Engineer: The target is PTS sugar transporter subunit IIB from Leptotrichiaceae, possibly a single domain: MKRIKILFVCGAGLGSSFACQMTTEDVLKKLGISNYELEHSDISSCLSLNPDVIITAENFKNQFEKFNVPDGIKIIYLKNIVSKLEIEEKIKQIKF

The starting nanobody, numbered sequentially, is: QVQLQESGGGLVQAGGSLRLSCAASERNFIINAMGWFRQAPGREREFLAQISWSSGSTYYAESVKDRTTISRDNAKNTVYLEMNNLNADDTGIYFCAALAEHRDTKGVAKMYWGQGTQVTVSS

Computed backbone of the complex, before any changes:
Amino acid sequence: MKRIKILFVCGAGLGSSFACQMTTEDVLKKLGISNYELEHSDISSCLSLNPDVIITAENFKNQFEKFNVPDGIKIIYLKNIVSKLEIEEKIKQIKF
Amino acid sequence: QVQLQESGGGLVQAGGSLRLSCAASERNFIINAMGWFRQAPGREREFLAQISWSSGSTYYAESVKDRTTISRDNAKNTVYLEMNNLNADDTGIYFCAALAEHRDTKGVAKMYWGQGTQVTVSS
């Protein structure tokens, strides 16, 4: 079974990345998803890491959309990066 | 690996303050951020605060924002947590965490955890 590479993309030193990862892990556990790898990068490095899924805050959408994102990469924009409800709904839309 | 050593736990009176520290051992790593979590008995681990290592920008959980301060000493690779006006609900194991990248794979960071330190608030 292929491991899902999930990449949290924030600006350098953004203060909420720990909370977002913890909330996302809680949701993945609830959904029974266990075959994943969690990493963090800044916006400039994210595509070179070839992730399967990018999770980022919606306030970075304009900065982020200037990239040409390959079709195979799924991007989740979060309005509330610590909302279990929002993260669950958006993760369910991704076909793993 | 990044090794994290918490200190400053123990017994604290209600209404008092806790002051924790966590030193990072970073032989082959670059620290990007450090933070604090806690876990009360029978509950899930809870985020408290984090600080960017380079900029000093801070972020706090809303539940503790009014009485909590995170700070850093980059020269000592140490993060600090101060929390005031303690009550029994603050009893738990407090964990230090670091977001760090290996020097050989710059641009990719992972989260590392300390062993935790017990804080007990008595009346």
């Amino acid at each position: 079974m292929k491991r899902i590479k999930i990449l949290f993309v924030c600006g350098a030193g953004l203060g909420s990345s720990f909370a977002c990862q913890m909330t996302t892990e809680d949701v993945l556990k609830k959904l029974g998803i266990s075959n994943y790898e969690l990493e963090h990068s800044d916006i400039s490095s994210c595509l070179s890491l070839n992730p399967d899924v990018i999770i980022t805050a919606e306030n970075f959408k304009n900065q982020f959309e200037k990239f040409n994102v390959p079709d195979g990469i799924k991007i989740i924009y979060l309005k509330n990066i610590v909302s279990k409800l929002e993260i669950e709904e958006k993760i369910k839309q991704i076909k793993f | 690996q990044v090794q994290l050593q918490e200190s400053g736990g123990g017994l604290v009176q209600a209404g008092g303050s806790l002051r924790l520290s966590c030193a990072a051992s970073e032989r082959n790593f670059i620290i990007n951020a450090m933070g604090w979590f806690r876990q009360a008995p029978g509950r899930e681990r809870e985020f408290l605060a984090q600080i960017s290592w380079s900029s000093g920008s801070t972020y706090y959980a809303e539940s503790v924002k009014d009485r909590t301060t995170i700070s850093r000493d980059n020269a000592k690779n140490t993060v600090y947590l101060e929390m005031n006006n303690l009550n029994a609900d603050d009893t738990g194991i407090y964990f230090c965490a670091a977001l760090a990248e290996h020097r050989d794979t710059k641009g990719v960071a992972k989260m590392y955890w300390g062993q935790g330190t017990q804080v007990t608030v008595s009346s």

Analyst: Every structure, gain, loss or unchanged result here is computed rather than measured.

Engineer: What happens with serine in place of the binder's Gln50 and valine in place of Ala98?

Analyst: The pair is predicted to be beneficial and is kept. In CDR2, glutamine hydrogen-bonds to the target backbone at Leu14, Gly15, Ser16 and Phe18. Serine retains only the Gly15 bond but may fit more easily. Position 98 still just grazes Phe18, while binder Lys110 gains a salt bridge to target Glu37.

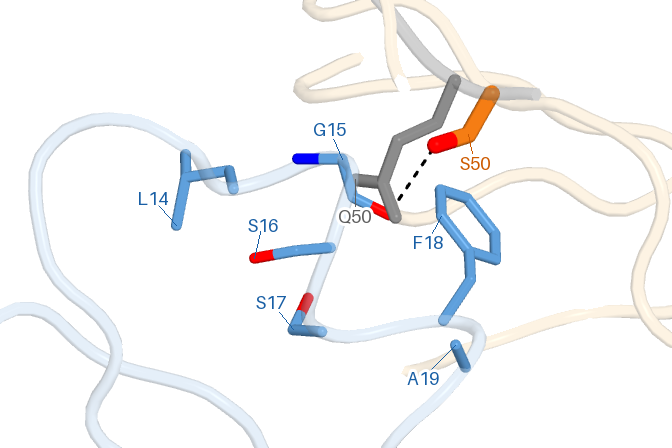
Serine in place of Gln50 near target Gly15 and Phe18, with the old side chain gray, the new orange and the target blue. These views use one predicted model apiece and draw its polar contacts as dashes; the description keeps to bonds found in a majority of the models.

Engineer: And methionine in place of Tyr59, with arginine in place of Ala109?

Analyst: That is predicted to be strongly deleterious. Tyr59 rests on target Ser16, and Ala109 in CDR3 pairs backbones with target His40. The new design has no reliable placement, leaving the cause unclear.

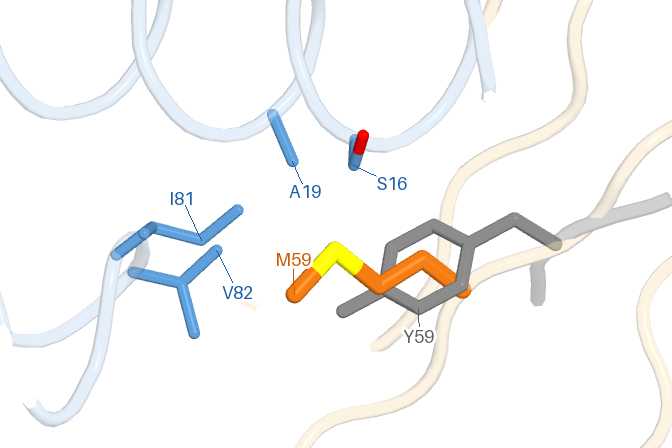
Methionine in place of Tyr59, with target Ser16 and Ala19.

Engineer: What about serine in place of Gly35 and alanine in place of Val98?

Analyst: This is predicted to be beneficial and becomes the best design so far. Glycine in CDR1 hardly reaches target Phe18, whereas serine sits against it, plausibly filling a gap. The restored Ala98 remains peripheral.

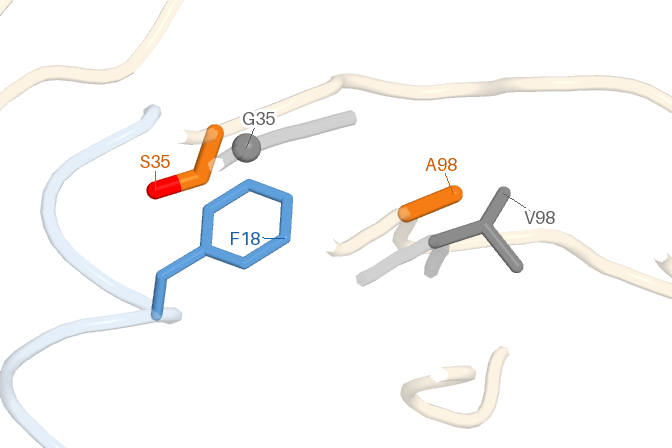
Serine in place of Gly35 and alanine in place of Val98, beside target Phe18.

Engineer: Suppose we put arginine in place of both Val108 and Ala109, and isoleucine in place of Met111?

Analyst: The combination is predicted to be highly deleterious. Arg108 gains a salt bridge to target Glu37 but loses valine's contact with Leu49, and Ile111 preserves methionine's contacts. The binder shifts, losing the backbone bond to target His40 and some packing around Phe18, which probably outweighs the new bridge.

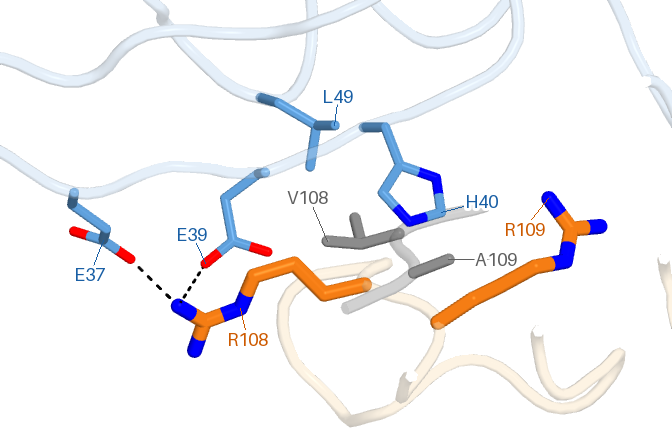
Arginine in place of Val108 and Ala109, with target Glu37, Glu39 and His40.

Engineer: How about serine in place of Ala109 and aspartate in place of Met111?

Analyst: They are predicted to be severely deleterious, and no dependable pose emerges. Met111 lies against target Phe18 and Gln21, where burying a charge could be costly, though its effect isn't isolated.

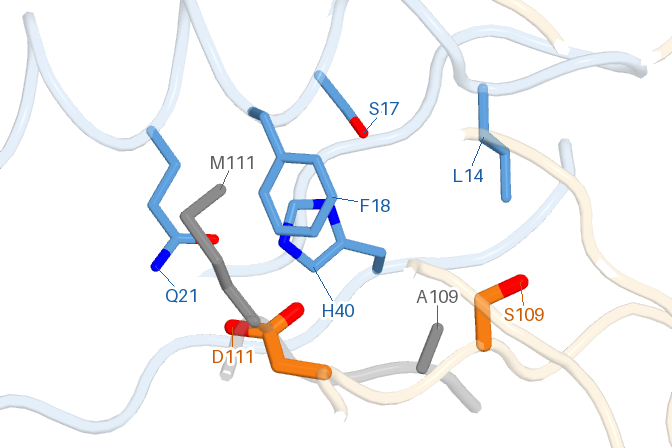
Aspartate in place of Met111 and serine in place of Ala109, near target Phe18 and His40.

Engineer: What of lysine in place of Asn32, serine in place of Asp104 and arginine in place of Ala109?

Analyst: Together they are predicted to be beneficial, and all carry forward. Arg109 keeps alanine's backbone pairing with target His40, adding a hydrogen bond to Ser41's backbone and a salt bridge to Asp42. Lys32 newly brushes target Leu14, and position 104 still makes no lasting contact. Arginine's reach is a plausible contributor, but its earlier appearances show that context matters.

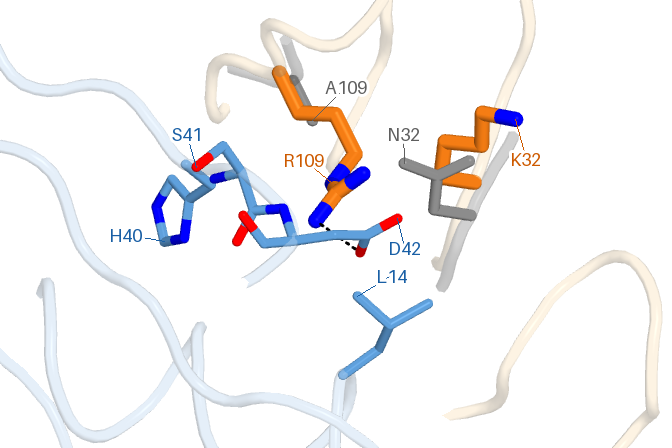
Arginine in place of Ala109 and lysine in place of Asn32, with target Leu14, His40 and Asp42.

Engineer: And phenylalanine in place of both Met34 and Leu99?

Analyst: That design is predicted to be strongly deleterious. Position 34 stays marginal, while Phe99 adds target Ser17 to leucine's contacts with Phe18 and His40. The contacts don't explain the loss, though the rings may crowd the interface or the nanobody's core.

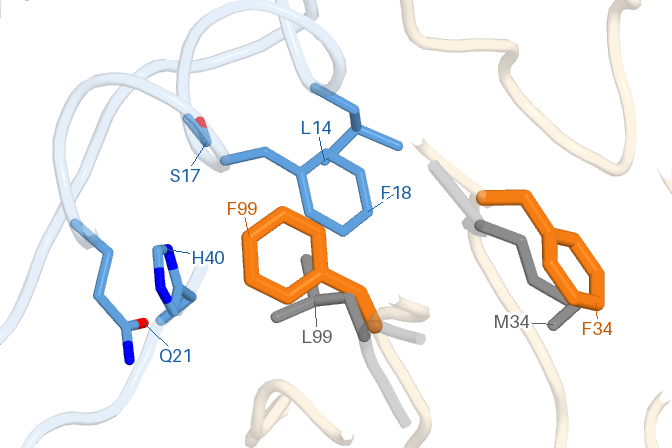
Phenylalanine in place of Leu99 and Met34, near target Ser17, Phe18 and His40.

Engineer: What if we put glutamine in place of Ser50 and alanine in place of Arg109?

Analyst: Reverting both is predicted to be deleterious. The backbone bonds to target Gly15 and His40 survive, but arginine's links to Ser41 and Asp42 vanish, and neither position 50 nor binder Tyr59 rests on Gly15 any longer. Either reversal could be responsible.

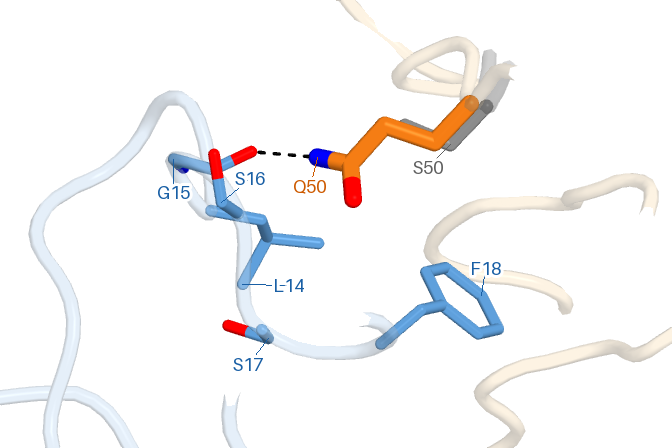
Glutamine in place of Ser50, beside target Gly15, Ser16 and Phe18.

Engineer: How do methionine in place of Tyr59, arginine in place of Val108 and isoleucine in place of Met111 fare?

Analyst: The trio is predicted to be beneficial, giving the best design so far. Arg108 keeps valine's contacts with target Glu39 and Leu49 and forms a salt bridge with Glu39, despite the positive Lys5 nearby. Ile111 adds target His40 to Phe18 and Gln21, and Met59 covers Gly15 and Ser16 as tyrosine does. Binder Phe47 loses contact with Phe18. All three appear in earlier losing designs, so their value seems to depend on accompanying replacements.

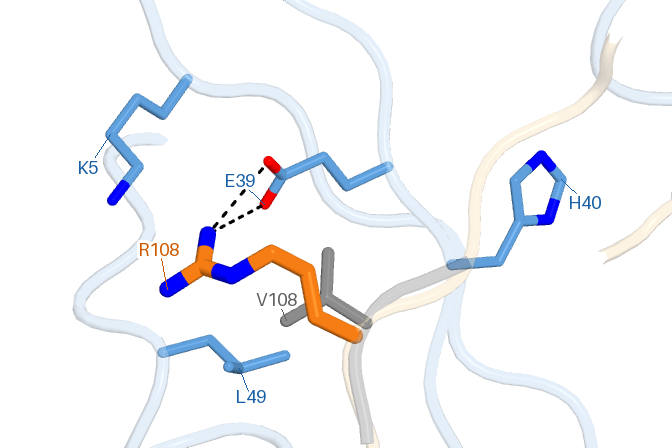
Arginine in place of Val108, with target Lys5, Glu39 and Leu49.

Engineer: What about tryptophan in place of Ala33 and histidine in place of both Arg108 and Arg109?

Analyst: These are predicted to be severely deleterious, with no trustworthy pose. Tryptophan may overfill alanine's spot against target Phe18, and mostly uncharged histidine would poorly replace the salt bridge to Glu39.

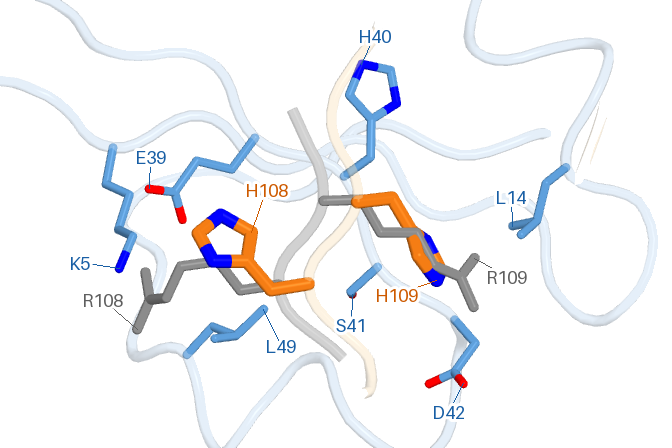
Histidine in place of Arg109 and Arg108, near target Glu39, His40 and Asp42.

Engineer: And glycine in place of Ser50, with serine in place of Ala98?

Analyst: This pair is predicted to be deleterious. Glycine gives up serine's contacts with target Gly15 and Phe18, perhaps leaving a hollow. Position 98 still only skims Phe18.

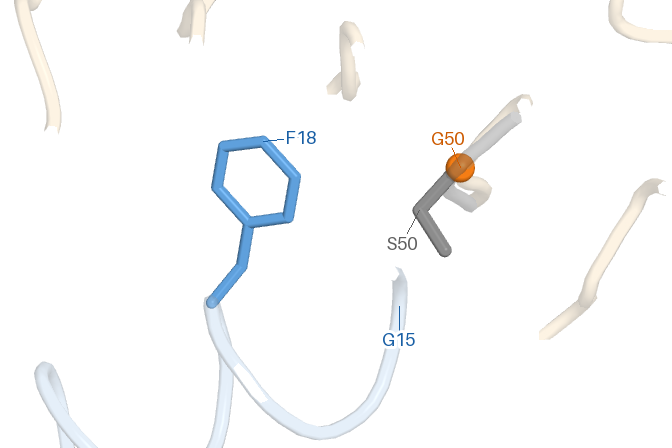
Glycine in place of Ser50, with target Gly15 and Phe18.

Engineer: What do threonine in place of Ser35 and proline in place of Ala98 do?

Analyst: They are predicted to be highly deleterious. Both keep their predecessors' contacts, but binder Ser50 loses target Phe18. Threonine's extra methyl might crowd that ring, or proline might distort the base of CDR3.

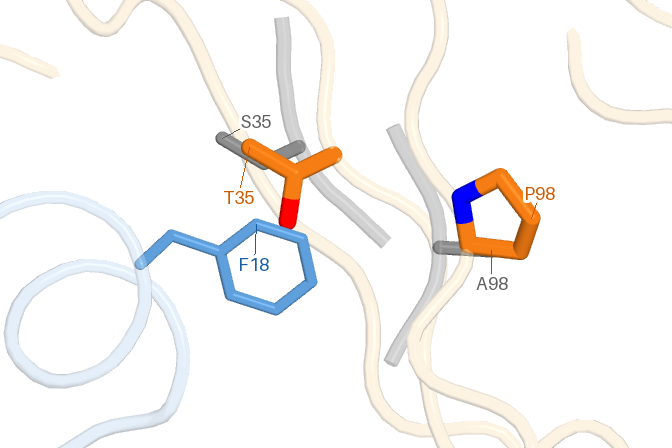
Threonine in place of Ser35 and proline in place of Ala98, beside target Phe18.

Engineer: Suppose we use valine in place of Ser50, glutamine in place of Leu99 and tyrosine in place of Arg108?

Analyst: The result is predicted to be strongly deleterious. Val50 additionally reaches target Leu14, and Gln99 hydrogen-bonds to Ser17. However, Tyr108 trades the salt bridge with target Glu39 for a hydrogen bond, and binder Met59 leaves Ser16. The lost charge and a polar amide beside Phe18 may outweigh the gains.

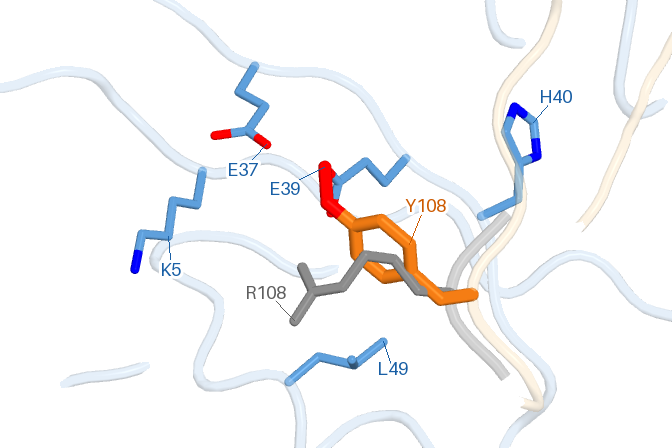
Tyrosine in place of Arg108, with target Glu39 and Leu49.

Engineer: How about asparagine in place of Ser50, tyrosine in place of Leu99 and aspartate in place of Gly107?

Analyst: That is predicted to be severely deleterious, and the binder finds no convincing position. Two residues touching target Phe18 grow, and a charge replaces a glycine near His40 and Leu49. Any of these could disrupt the fit.

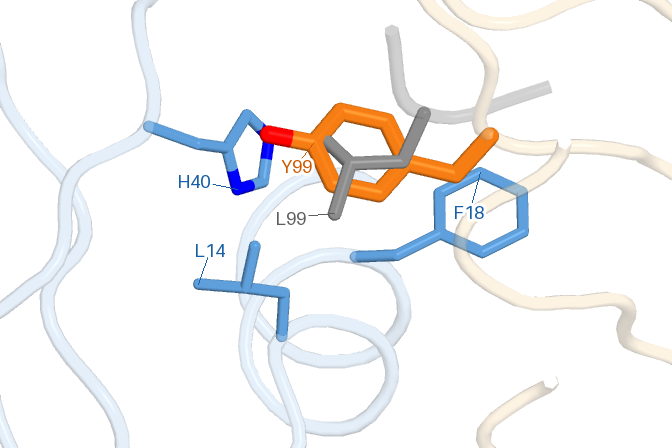
Tyrosine in place of Leu99, near target Phe18 and His40.

Engineer: And tyrosine in place of Ala33, with asparagine in place of Ser35?

Analyst: This design is predicted to be deleterious. Tyr33 leaves target Phe18 for Ala12 and Gly13, hydrogen-bonding to Ala12's backbone. Asn35 still touches Phe18, but binder Ser50 loses it and Met59 loses Gly15 and Ser16. The added bulk may displace CDR2.

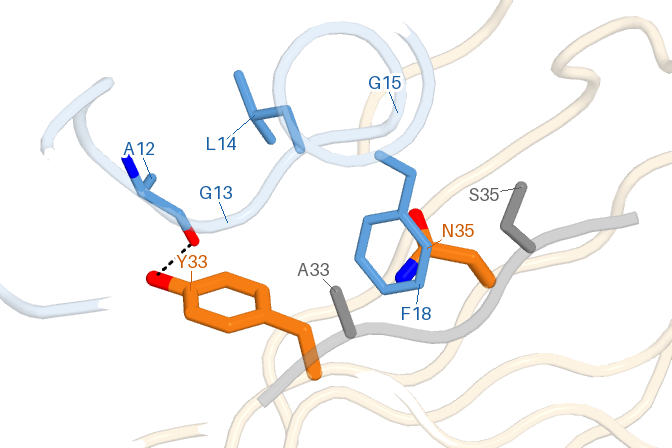
Tyrosine in place of Ala33 and asparagine in place of Ser35, with target Ala12, Gly13 and Phe18.

Engineer: What of arginine in place of Lys32 and leucine in place of Ser52?

Analyst: They are predicted to be deleterious. Arg32, like lysine, only brushes target Leu14. Leu52 meets Leu14 more fully than serine does, but binder Met59 loses target Gly15, so one contact may come at another's expense.

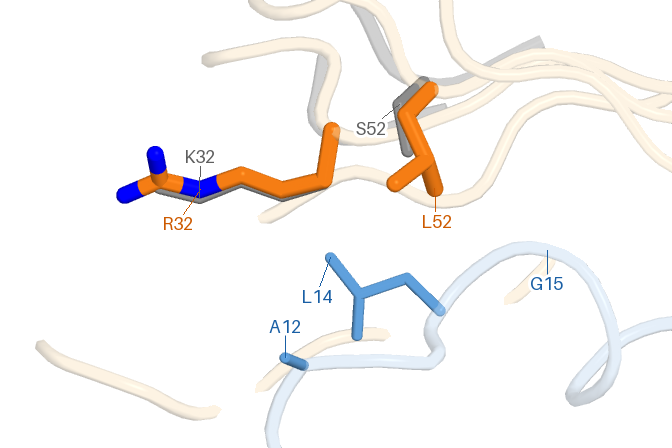
Leucine in place of Ser52 and arginine in place of Lys32, near target Leu14 and Gly15.

Engineer: What happens with threonine in place of Met59 and leucine in place of Gly107?

Analyst: The pair is predicted to be deleterious. Leu107 settles against target Ser45 and Leu49, which glycine scarcely reaches. The shorter Thr59 loses target Ser16 and only grazes Gly15, a possible cause, as is the loss of glycine's flexibility.

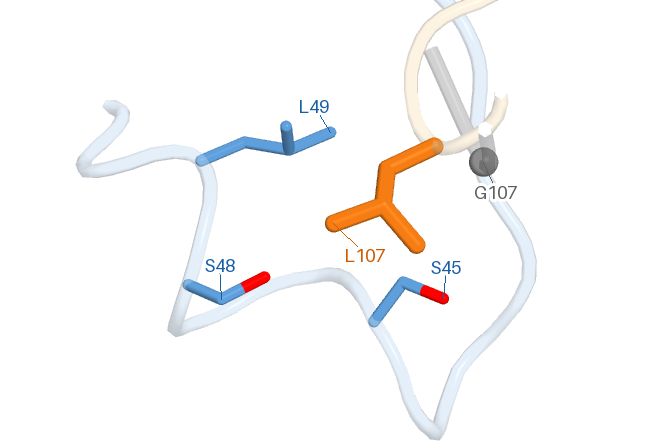
Leucine in place of Gly107, with target Ser45 and Leu49.

Engineer: And leucine in place of Ala33, with methionine in place of Leu99?

Analyst: These are predicted to be strongly deleterious. Met99 preserves leucine's contacts, and Leu33 adds target Gly13 and Leu14 to Phe18. Yet binder Ser50 loses Phe18 and Met59 trades Ser16 for Leu14, again suggesting crowding.

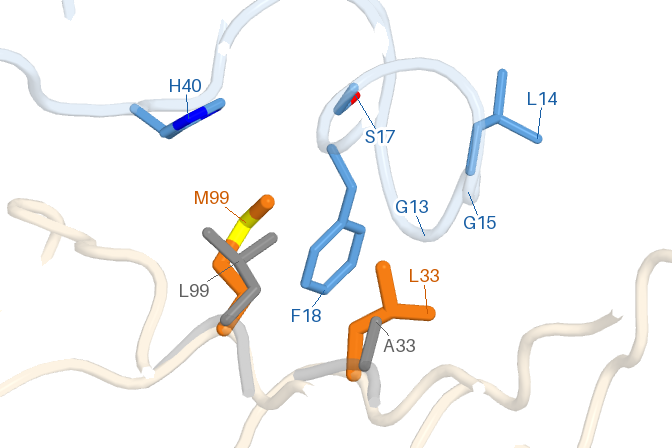
Methionine in place of Leu99 and leucine in place of Ala33, near target Leu14, Phe18 and His40.

Engineer: Which design is best overall?

Analyst: The one that adds Met59, Arg108 and Ile111 to Lys32, Ser35, Ser50, Ser104 and Arg109. It is predicted to be far better than the start, with a confidently modelled interface: QVQLQESGGGLVQAGGSLRLSCAASERNFIIKAMSWFRQAPGREREFLASISWSSGSTMYAESVKDRTTISRDNAKNTVYLEMNNLNADDTGIYFCAALAEHRSTKGRRKIYWGQGTQVTVSS

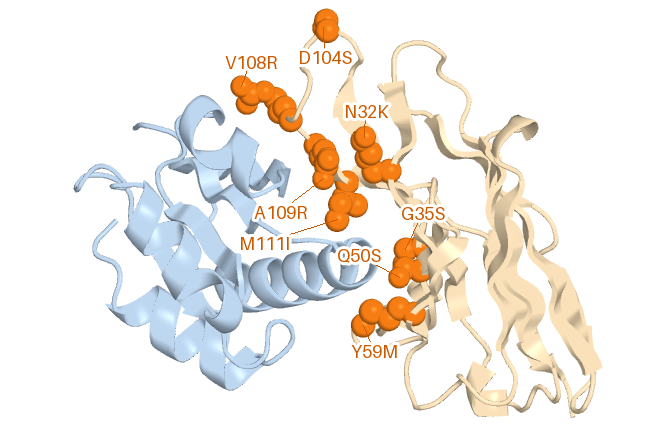
The final complex, with the target pale blue, the binder pale orange and changed side chains as orange spheres.

Engineer: So what does this target want from a binder?

Analyst: The predictions favor a close fit around target Phe18, built from small binder residues, Ala33, Ser35 and Ser50, and hydrophobic Phe37, Ala97, Leu99 and Ile111. In the framework, Phe37 and Arg45 cover target Met22, and Glu44 pairs with Lys84. Binder position 59 appears to need enough length to span target Gly15 and Ser16.

Along the target's strand, they favor arginine at binder 108 for Glu39 and arginine at 109, whose backbone pairs with His40, although its Asp42 bridge does not persist in the final model.

They disfavor designs that enlarge binder residues 33, 35 or 50, strip 50 to glycine, replace Leu99, or put an acid at 111. Because replacements come in groups, these preferences are inferences, and extra contacts often fail to help when the existing fit is disturbed.